An asparagine in a loop of our target, a bacterial replication protein, sits where the starting antibody's CDR-H2 and CDR-H3 meet. Around it lie the end of a helix, several acidic side chains and some hydrophobic surface. Our binder is an Fv, a pair of heavy and light variable domains.

Here is the target: MSSYEYQSVMNNTKWQEIRNAMNDCSINTIWRIQNFKTKYISNWDGDWFYHFKGNYKSIEWLEIKIENLEEKDQLINILRTINVPGEAKGDVIKVYGYVQNSNSVNYL

And here is the starting design: VH: QVQLVQSGAEVKKPGASVKVSCKAFGYTFTKYNIHWVRQAPGQGLEWVGWIKVTFDVANYAQKFQGRVTMTRDTSISTAYMELSRLRSDDTAVYYCARSKNKLSPLDIWGQGTMVTVSS VL: DIQMTQSPSSVSASVGDRVTIACRASESVKKHLNWYQQRPGKAPQLLIYAASKLQSGVPSRFSGSGSGTDFTLTINSLQPEDFATYYCQQSKYSPWTFGGGTKLEIK

Modelled complex:
């Protein structure tokens, strides 16, 4: 990769807030992450408290999958209180850990 | 009537595997998650893990990680728990139970399946 | 893991008595605390959820209270059918954990 730059758009506090909020809410969700350096995408996981813990600087993006589209707005509202960069498509909400410097950063 | 019906008792030797089934009746199977809880003779309750039925994604207590697999077949409203490399201290009654979501109680329990591990 | 400590481990009481069972969590579970009754040879049955809410079909002599780390189950006017073991259980953190149980014996 040449001198092309990425910017971190999250911090450990916001990742921890997501972890706690998802653990505290009743909405059934699963999540997966992409590693920024290796580009490996994890398996889907349902455990927020013990499995979504630490090593947050490695997260290029987080995807949160919901069971019911009726709960989508409720989940988006939770994430908006944390003020996270991301987007929602269908039953998946994506939260960005890194974006290219040339791109505008959209927030949920 | 809402109920969970489990497969019958099993006797196994150490090192073997066991697969217990849990069939749901009287409710929409995919609207609930299935947990597995075990109870050794004369002992308390121990959570083994759960499966999010709609997603087909399971999570296990660390003690069982690597030895337990939880699956389901939505076409027959049935959940399964398979425990491998059995030891004598895996002797227990294994219950399935449902919850609406991760914060909800276990409101309906199966009748239990006795698994005995002896040489 | 969240440790759930029940006390007492057993209690003997007479029909008509008031019995209180305590449950303490090692960390706050807010109101995500449930109580189950297990009669000998039977599966557990839900009594109380969300610390204080009575499950449908459970007699009103059962009640629960508390939040955070300290919870109680109370049985008013004990009946012969209440001979059982009682478990508290937290549902806030995975893995879900149970108290060690309280065996209620009728004198």
């Amino acid at each position: 990769m040449s001198s092309y730059e990425y910017q971190s758009v999250m911090n450990n506090t916001k990742w921890q807030e997501i972890r706690n909020a998802m653990n505290d809410c009743s909405i059934n969700t699963i999540w997966r992450i992409q590693n920024f350096k290796t580009k490996y995408i994890s398996n889907w996981d349902g455990d927020w408290f013990y499995h979504f813990k630490g090593n947050y600087k490695s997260i290029e993006w987080l995807e949160i999958k919901i069971e019911n589209l009726e709960e989508k707005d409720q989940l988006i509202n939770i994430l908006r209180t944390i003020n996270v960069p991301g987007e929602a498509k269908g039953d998946v909400i994506k939260v960005y850990g890194y974006v290219q410097n040339s791109n505008s950063v959209n927030y949920l | 009537q809402v109920q969970l019906v489990q497969s019958g008792a099993e006797v196994k030797k150490p090192g073997a595997s066991v697969k217990v089934s849990c069939k749901a009746f009287g409710y929409t199977f995919t609207k609930y998650n299935i947990h597995w809880v075990r109870q050794a003779p004369g002992q308390g309750l121990e959570w083994v893990g759960w499966i999010k039925v709609t997603f087909d994604v399971a999570n296990y207590a660390q003690k069982f990680q690597g030895r337990v697999t939880m699956t389901r077949d939505t076409s027959i409203s049935t959940a399964y728990m398979e425990l491998s490399r059995l030891r004598s201290d895996d002797t227990a009654v294994y219950y399935c139970a449902r919850s609406k979501n991760k914060l909800s109680p276990l409101d309906i329990w199966g009748q239990g399946t006795m698994v005995t591990v002896s040489s | 893991d969240i440790q759930m400590t029940q006390s007492p481990s057993s209690v003997s009481a007479s029909v008509g008595d008031r019995v209180t069972i305590a449950c303490r969590a090692s960390e706050s579970v807010k109101k995500h605390l449930n109580w189950y009754q297990q009669r000998p040879g039977k599966a557990p049955q839900l009594l109380i959820y969300a610390a204080s809410k009575l499950q449908s079909g459970v007699p009103s002599r059962f009640s629960g209270s508390g939040s955070g780390t300290d919870f109680t189950l109370t049985i008013n006017s004990l009946q012969p059918e209440d001979f059982a073991t009682y478990y508290c259980q937290q549902s806030k953190y995975s893995p879900w954990t149970f108290g060690g149980g309280t065996k209620l014996e009728i004198k």

Every structure and verdict that follows is computed, and none has been checked by experiment. H: and L: mark the binder's heavy and light chains, target residues have no prefix, and numbering runs sequentially along each chain.

## Mutant 1: H:Phe55 and H:Leu103

Under H:F55I and H:L103D, the interface is predicted to become far weaker. In the starting design, H:Phe55 of CDR-H2 rests against Asn28, Thr29, Ile30, Lys65, Ile66 and Glu67, while H:Leu103 of CDR-H3 covers Cys25 and Ser26. The mutant cannot be placed reliably on the target. Losing the ring could hurt, as could bringing a carboxylate near Asp24, but we cannot separate the two. We keep the starting design.

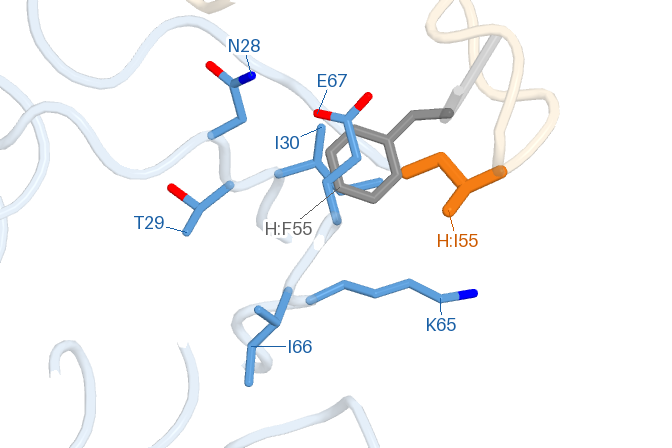
H:F55I, with the old side chain gray, the new one orange, and target residues including Asn28, Ile30 and Ile66 blue. Each close-up shows one of several predicted models, with close polar atoms joined by dashes; the text counts only contacts that most of the models share.

## Mutant 2: H:Thr30

Introduced into this binder, H:T30R is a neutral change for predicted binding. Threonine at this CDR-H1 position only grazes Glu67, and arginine does the same, forming no salt bridge despite its charge. We leave it behind.

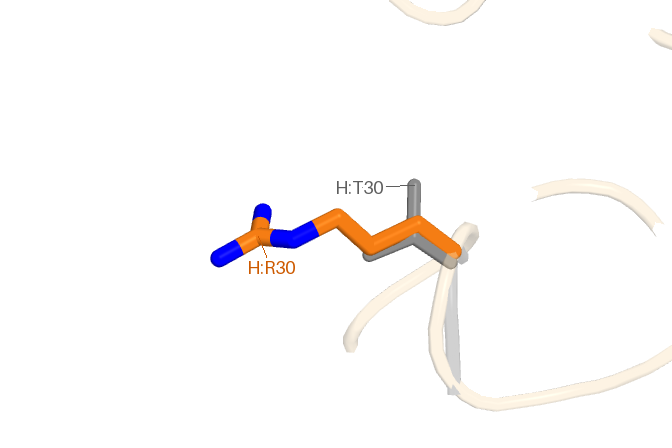
H:T30R, with no target residue near enough to draw.

## Mutant 3: H:Lys100

H:K100S gives a modelled affinity that is essentially conserved. This CDR-H3 residue hydrogen-bonds to Asn28 through its backbone, which probably explains why either side chain serves. H:Lys102 adds a backbone bond to Asn28, but the starting design remains the running best.

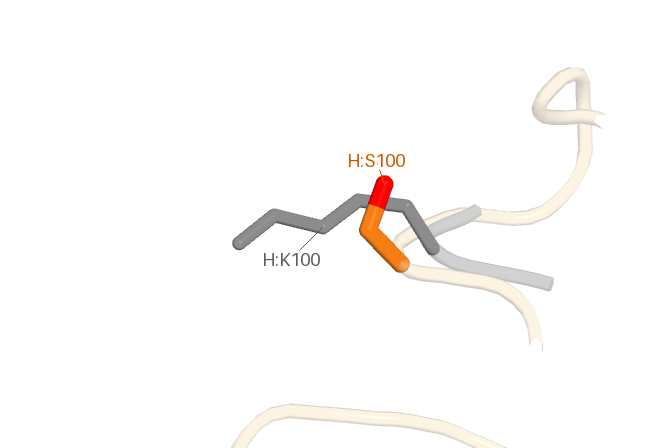
H:K100S, with no target residue within drawing range.

## Mutant 4: L:Lys92

For L:K92R, the computed call is better. Both residues, in CDR-L3, form a salt bridge with Asp24 and a backbone hydrogen bond to Asn23 in the target's helix. Arginine's broad guanidinium group may suit the carboxylate better, though the local contacts show no difference. Elsewhere, H:Lys52 gains a bond to the Thr29 backbone. We carry this edit forward.

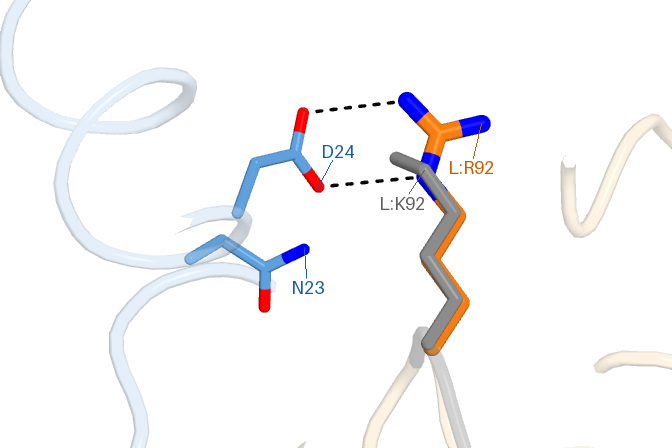
L:K92R beside Asn23 and Asp24.

## Mutant 5: H:Thr54 and L:Tyr93

With H:T54Y and L:Y93F, predicted binding improves. In CDR-H2, tyrosine lies against Glu67 without the hydrogen bond that threonine made. In CDR-L3, phenylalanine stays on Phe49 but lets go of Asn23. A broader surface at one position or a less polar ring at the other might help, and we cannot say which. Both join the running best.

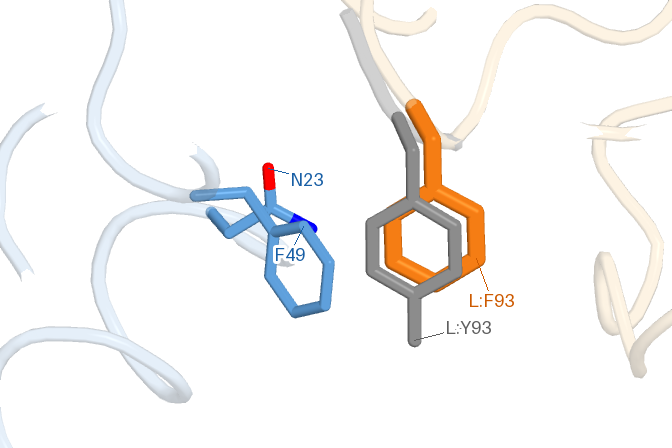
L:Y93F with Asn23 and Phe49.

## Mutant 6: H:Asn33 and H:Leu103

Should the binder carry H:N33Q and H:L103Y, its affinity is expected to fall sharply. H:Asn33 of CDR-H1 hydrogen-bonds to Asn28, which the longer glutamine merely brushes, although H:Lys52 picks up a bond there. The tyrosine bonds to the backbones of Asn23 and Asp24 but abandons leucine's contact with Cys25 and Ser26.

Meanwhile, H:Asn101 loses Ser26 and L:Arg92 loses its bond to Asn23, suggesting that the added bulk unsettles the neighbours. Neither edit stays.

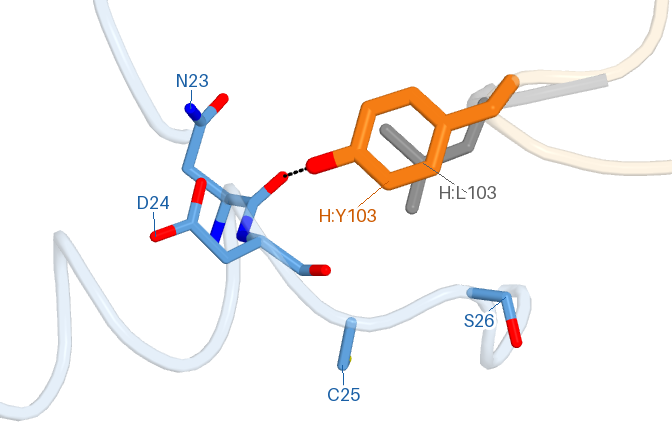
H:L103Y along Asn23, Asp24, Cys25 and Ser26.

## Mutant 7: H:Phe55 and H:Asn101

Under H:F55M and H:N101T, the modelled interface becomes weaker. Methionine keeps Thr29, Ile30 and Ile66 and reaches Glu67, but gives up Asn28 and Lys65, perhaps because a flexible chain fits less well than a flat ring. In CDR-H3, threonine still touches Ser26 but lacks asparagine's hydrogen bond to its backbone. Either loss could matter, and we drop both edits.

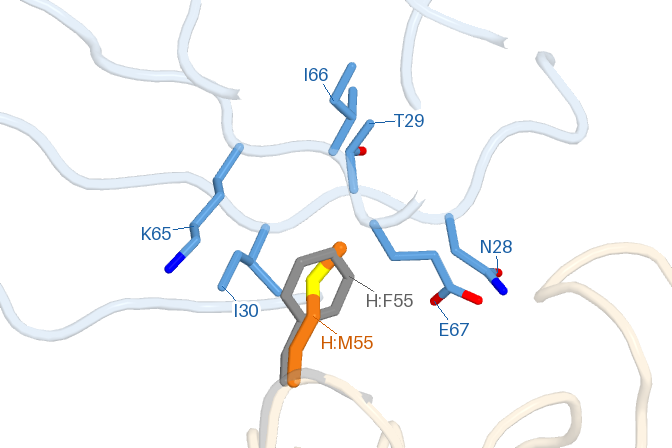
H:F55M among Asn28, Thr29, Ile30, Lys65, Ile66 and Glu67.

## Mutant 8: H:Tyr54 and H:Asn59

Introduced together into CDR-H2, H:Y54H and H:N59H are a setback for predicted binding. H:His54 still leans on Glu67. H:His59 touches Asp45, Gly46 and Asp47 and keeps the bond to the Gly46 backbone, but loses asparagine's hydrogen bond to Asp45. H:Val57 also slips off Trp44. The missing bond is one plausible cause, though neither edit is tested alone. The running best stands.

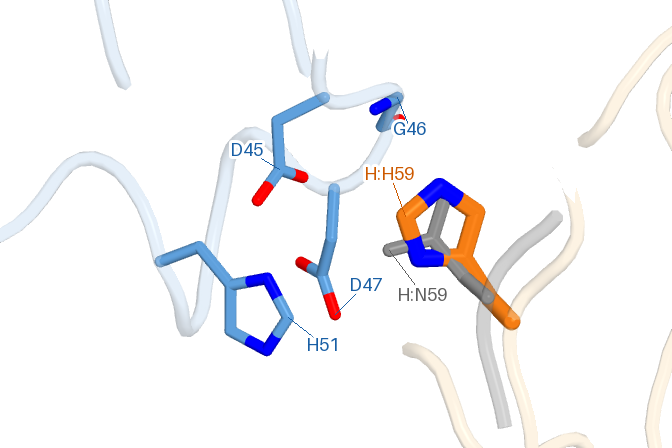
H:N59H near Asp45, Gly46, Asp47 and His51.

## Mutant 9: H:Lys52

Introduced into the binder, H:K52Y gives a computed affinity that is roughly conserved. This CDR-H2 lysine bonds to the backbones of Thr29 and Gly46, whereas tyrosine presses against Asn28, Ile30 and Gly46. H:Lys102 changes partners, and H:Asn33 loses its bond to Asn28. Gains and losses seem to cancel, and the edit is not kept.

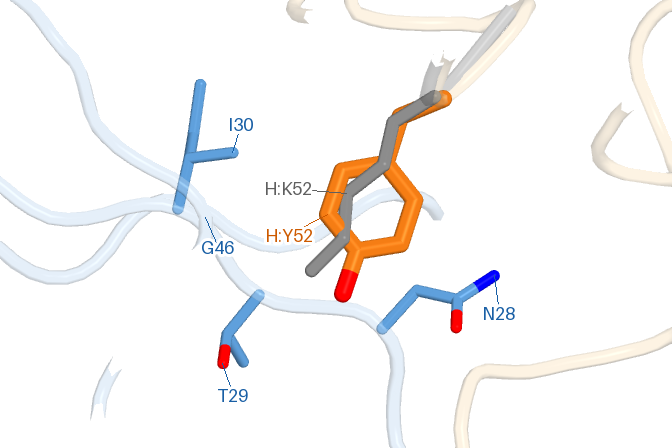
H:K52Y with Asn28, Thr29, Ile30 and Gly46.

## Mutant 10: H:Lys52 again

For H:K52L, the predicted call is better. Leucine gives up the same backbone bonds and only skims Asn28, Thr29, Ile30 and Gly46, so its own contacts hardly explain the gain. H:Lys102 trades its bonds to Asn23 for the backbones of Cys25 and Ile27, but it does that with tyrosine too. One possibility is that leucine removes a charge from the interface while, unlike tyrosine, sparing the bond from H:Asn33 to Asn28. This becomes the running best.

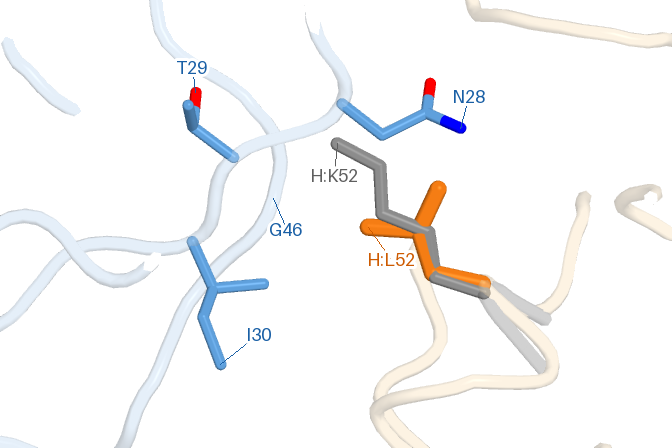
H:K52L with Asn28, Thr29, Ile30 and Gly46.

## Mutant 11: L:Gln55

As for L:Q55S, modelled binding is essentially unaffected. Neither glutamine nor serine at this CDR-L2 position makes lasting contact with the target, so there is presumably little to gain or lose. We keep glutamine.

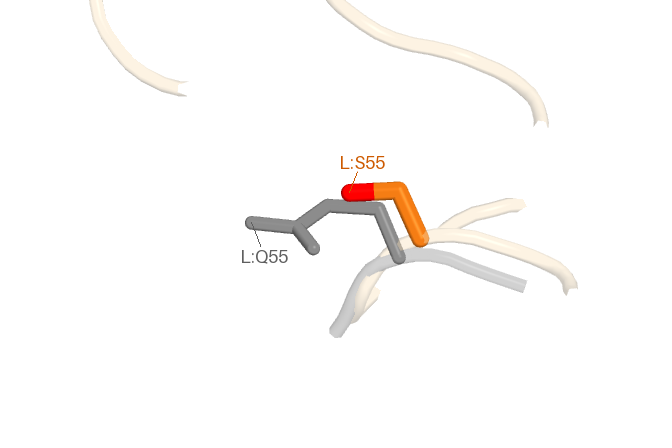
L:Q55S, with no target residue close enough to show.

## Mutant 12: H:Asn33 and H:Phe55

Should the binder carry H:N33E and H:F55Y, its predicted affinity will fall. Glutamate preserves the hydrogen bond to Asn28. Tyrosine retains much of phenylalanine's packing and adds bonds to the backbones of Asn28, Lys65 and Glu67, while H:Lys100 loses its backbone bond to Asn28. Burying a hydroxyl or a charge means stripping away water, and the new bonds may not repay that cost. We set both edits aside.

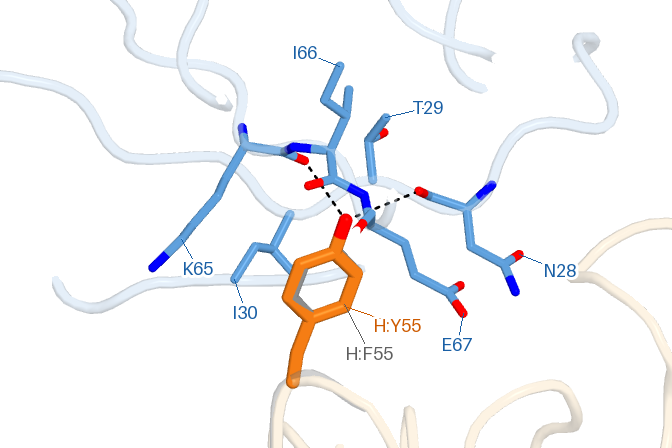
H:F55Y among target residues including Asn28, Lys65 and Glu67.

## Mutant 13: L:Ser94 and L:Pro95

Under L:S94V and L:P95Q, the interface is expected to become stronger. In CDR-L3, serine scarcely reaches Asp47 and Tyr50, and proline only grazes Tyr50. Now valine settles against Asp47 and glutamine against Tyr50. H:Leu52 also closes onto Asn28, while L:Phe93 leaves Asn23. The pair appears to fill a loose part of the interface, and both go forward.

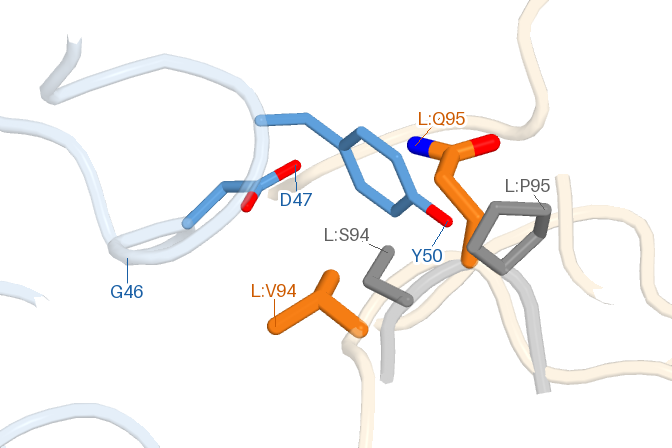
L:S94V and L:P95Q beside Gly46, Asp47 and Tyr50.

## Mutant 14: H:Phe55 and L:Gln95

Introduced into this binder, H:F55D and L:Q95I are a large setback for computed binding. No trustworthy arrangement of the complex emerges, so we have no new contacts to read. A small, charged aspartate seems a poor substitute for a ring lying on Ile30 and Ile66, but replacing the glutamine on Tyr50 may contribute too. We keep neither.

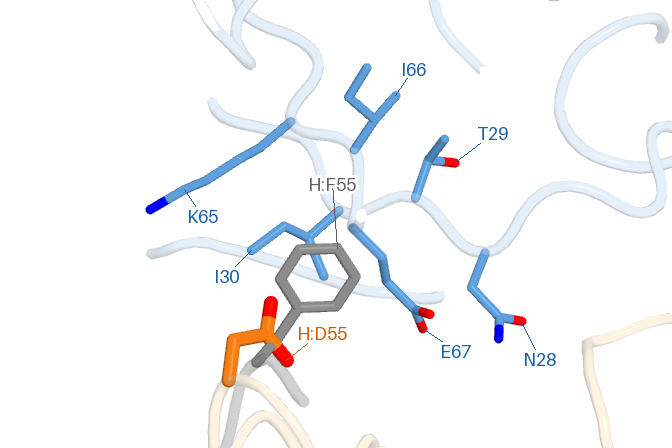
H:F55D laid onto the earlier design's pose, with target residues including Asn28, Ile30, Ile66 and Glu67.

## Mutant 15: H:Leu103

H:L103Q gives a predicted affinity that is about conserved. Glutamine exchanges leucine's packing on Asp24, Cys25 and Ser26 for a hydrogen bond to the Asn23 backbone. H:Lys102 regains a bond to Asn23 but releases Ile27, and H:Lys100 loses its bond to Asn28. It looks like an even trade, and leucine stays.

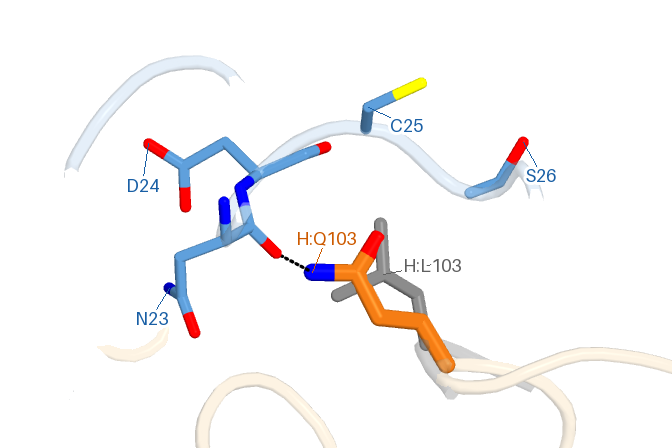
H:L103Q along Asn23, Asp24, Cys25 and Ser26.

## What this target wants

Our overall best is mutant 13, which carries H:K52L, H:T54Y, L:K92R, L:Y93F, L:S94V and L:P95Q. It is predicted to bind far better than the start, with a confidently modelled interface.

Here is its sequence: VH: QVQLVQSGAEVKKPGASVKVSCKAFGYTFTKYNIHWVRQAPGQGLEWVGWILVYFDVANYAQKFQGRVTMTRDTSISTAYMELSRLRSDDTAVYYCARSKNKLSPLDIWGQGTMVTVSS VL: DIQMTQSPSSVSASVGDRVTIACRASESVKKHLNWYQQRPGKAPQLLIYAASKLQSGVPSRFSGSGSGTDFTLTINSLQPEDFATYYCQQSRFVQWTFGGGTKLEIK

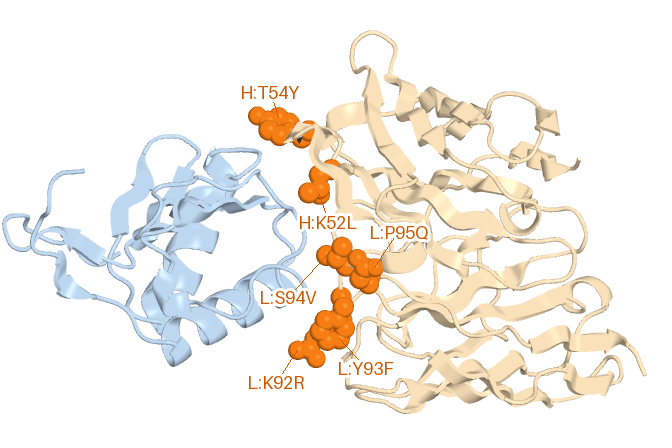
The whole final complex, with the target pale blue, the binder pale orange, and side chains that differ from the start as orange spheres.

The predictions favor keeping H:Phe55 on the patch around Ile30 and Ile66. Mutants with isoleucine, methionine, tyrosine or aspartate there all fare worse, though each carries a second edit. Nearby, they favor a moderate, nonpolar H:Leu52 against Asn28, with H:Tyr54 on Glu67, whose backbone it also hydrogen-bonds in the final model. The short amides of H:Asn33 and H:Asn59 supply bonds to Asn28 and Asp45.

In CDR-H3, H:Lys102 bonds to the target's backbone, H:Lys100 can give way to serine, and H:Leu103 tolerates glutamine. On the light chain, the predictions favor positive charge at Asp24, from L:Arg92 alongside L:Lys30, and close packing by L:Phe93, L:Val94 and L:Gln95 across Asp47, Phe49 and Tyr50.

With the caution that paired edits deserve, the predictions argue against acidic replacements for H:Asn33, H:Phe55 or H:Leu103, against a bulky ring in place of H:Leu103, and against giving up the nonpolar ring of H:Phe55 for extra hydrogen bonds.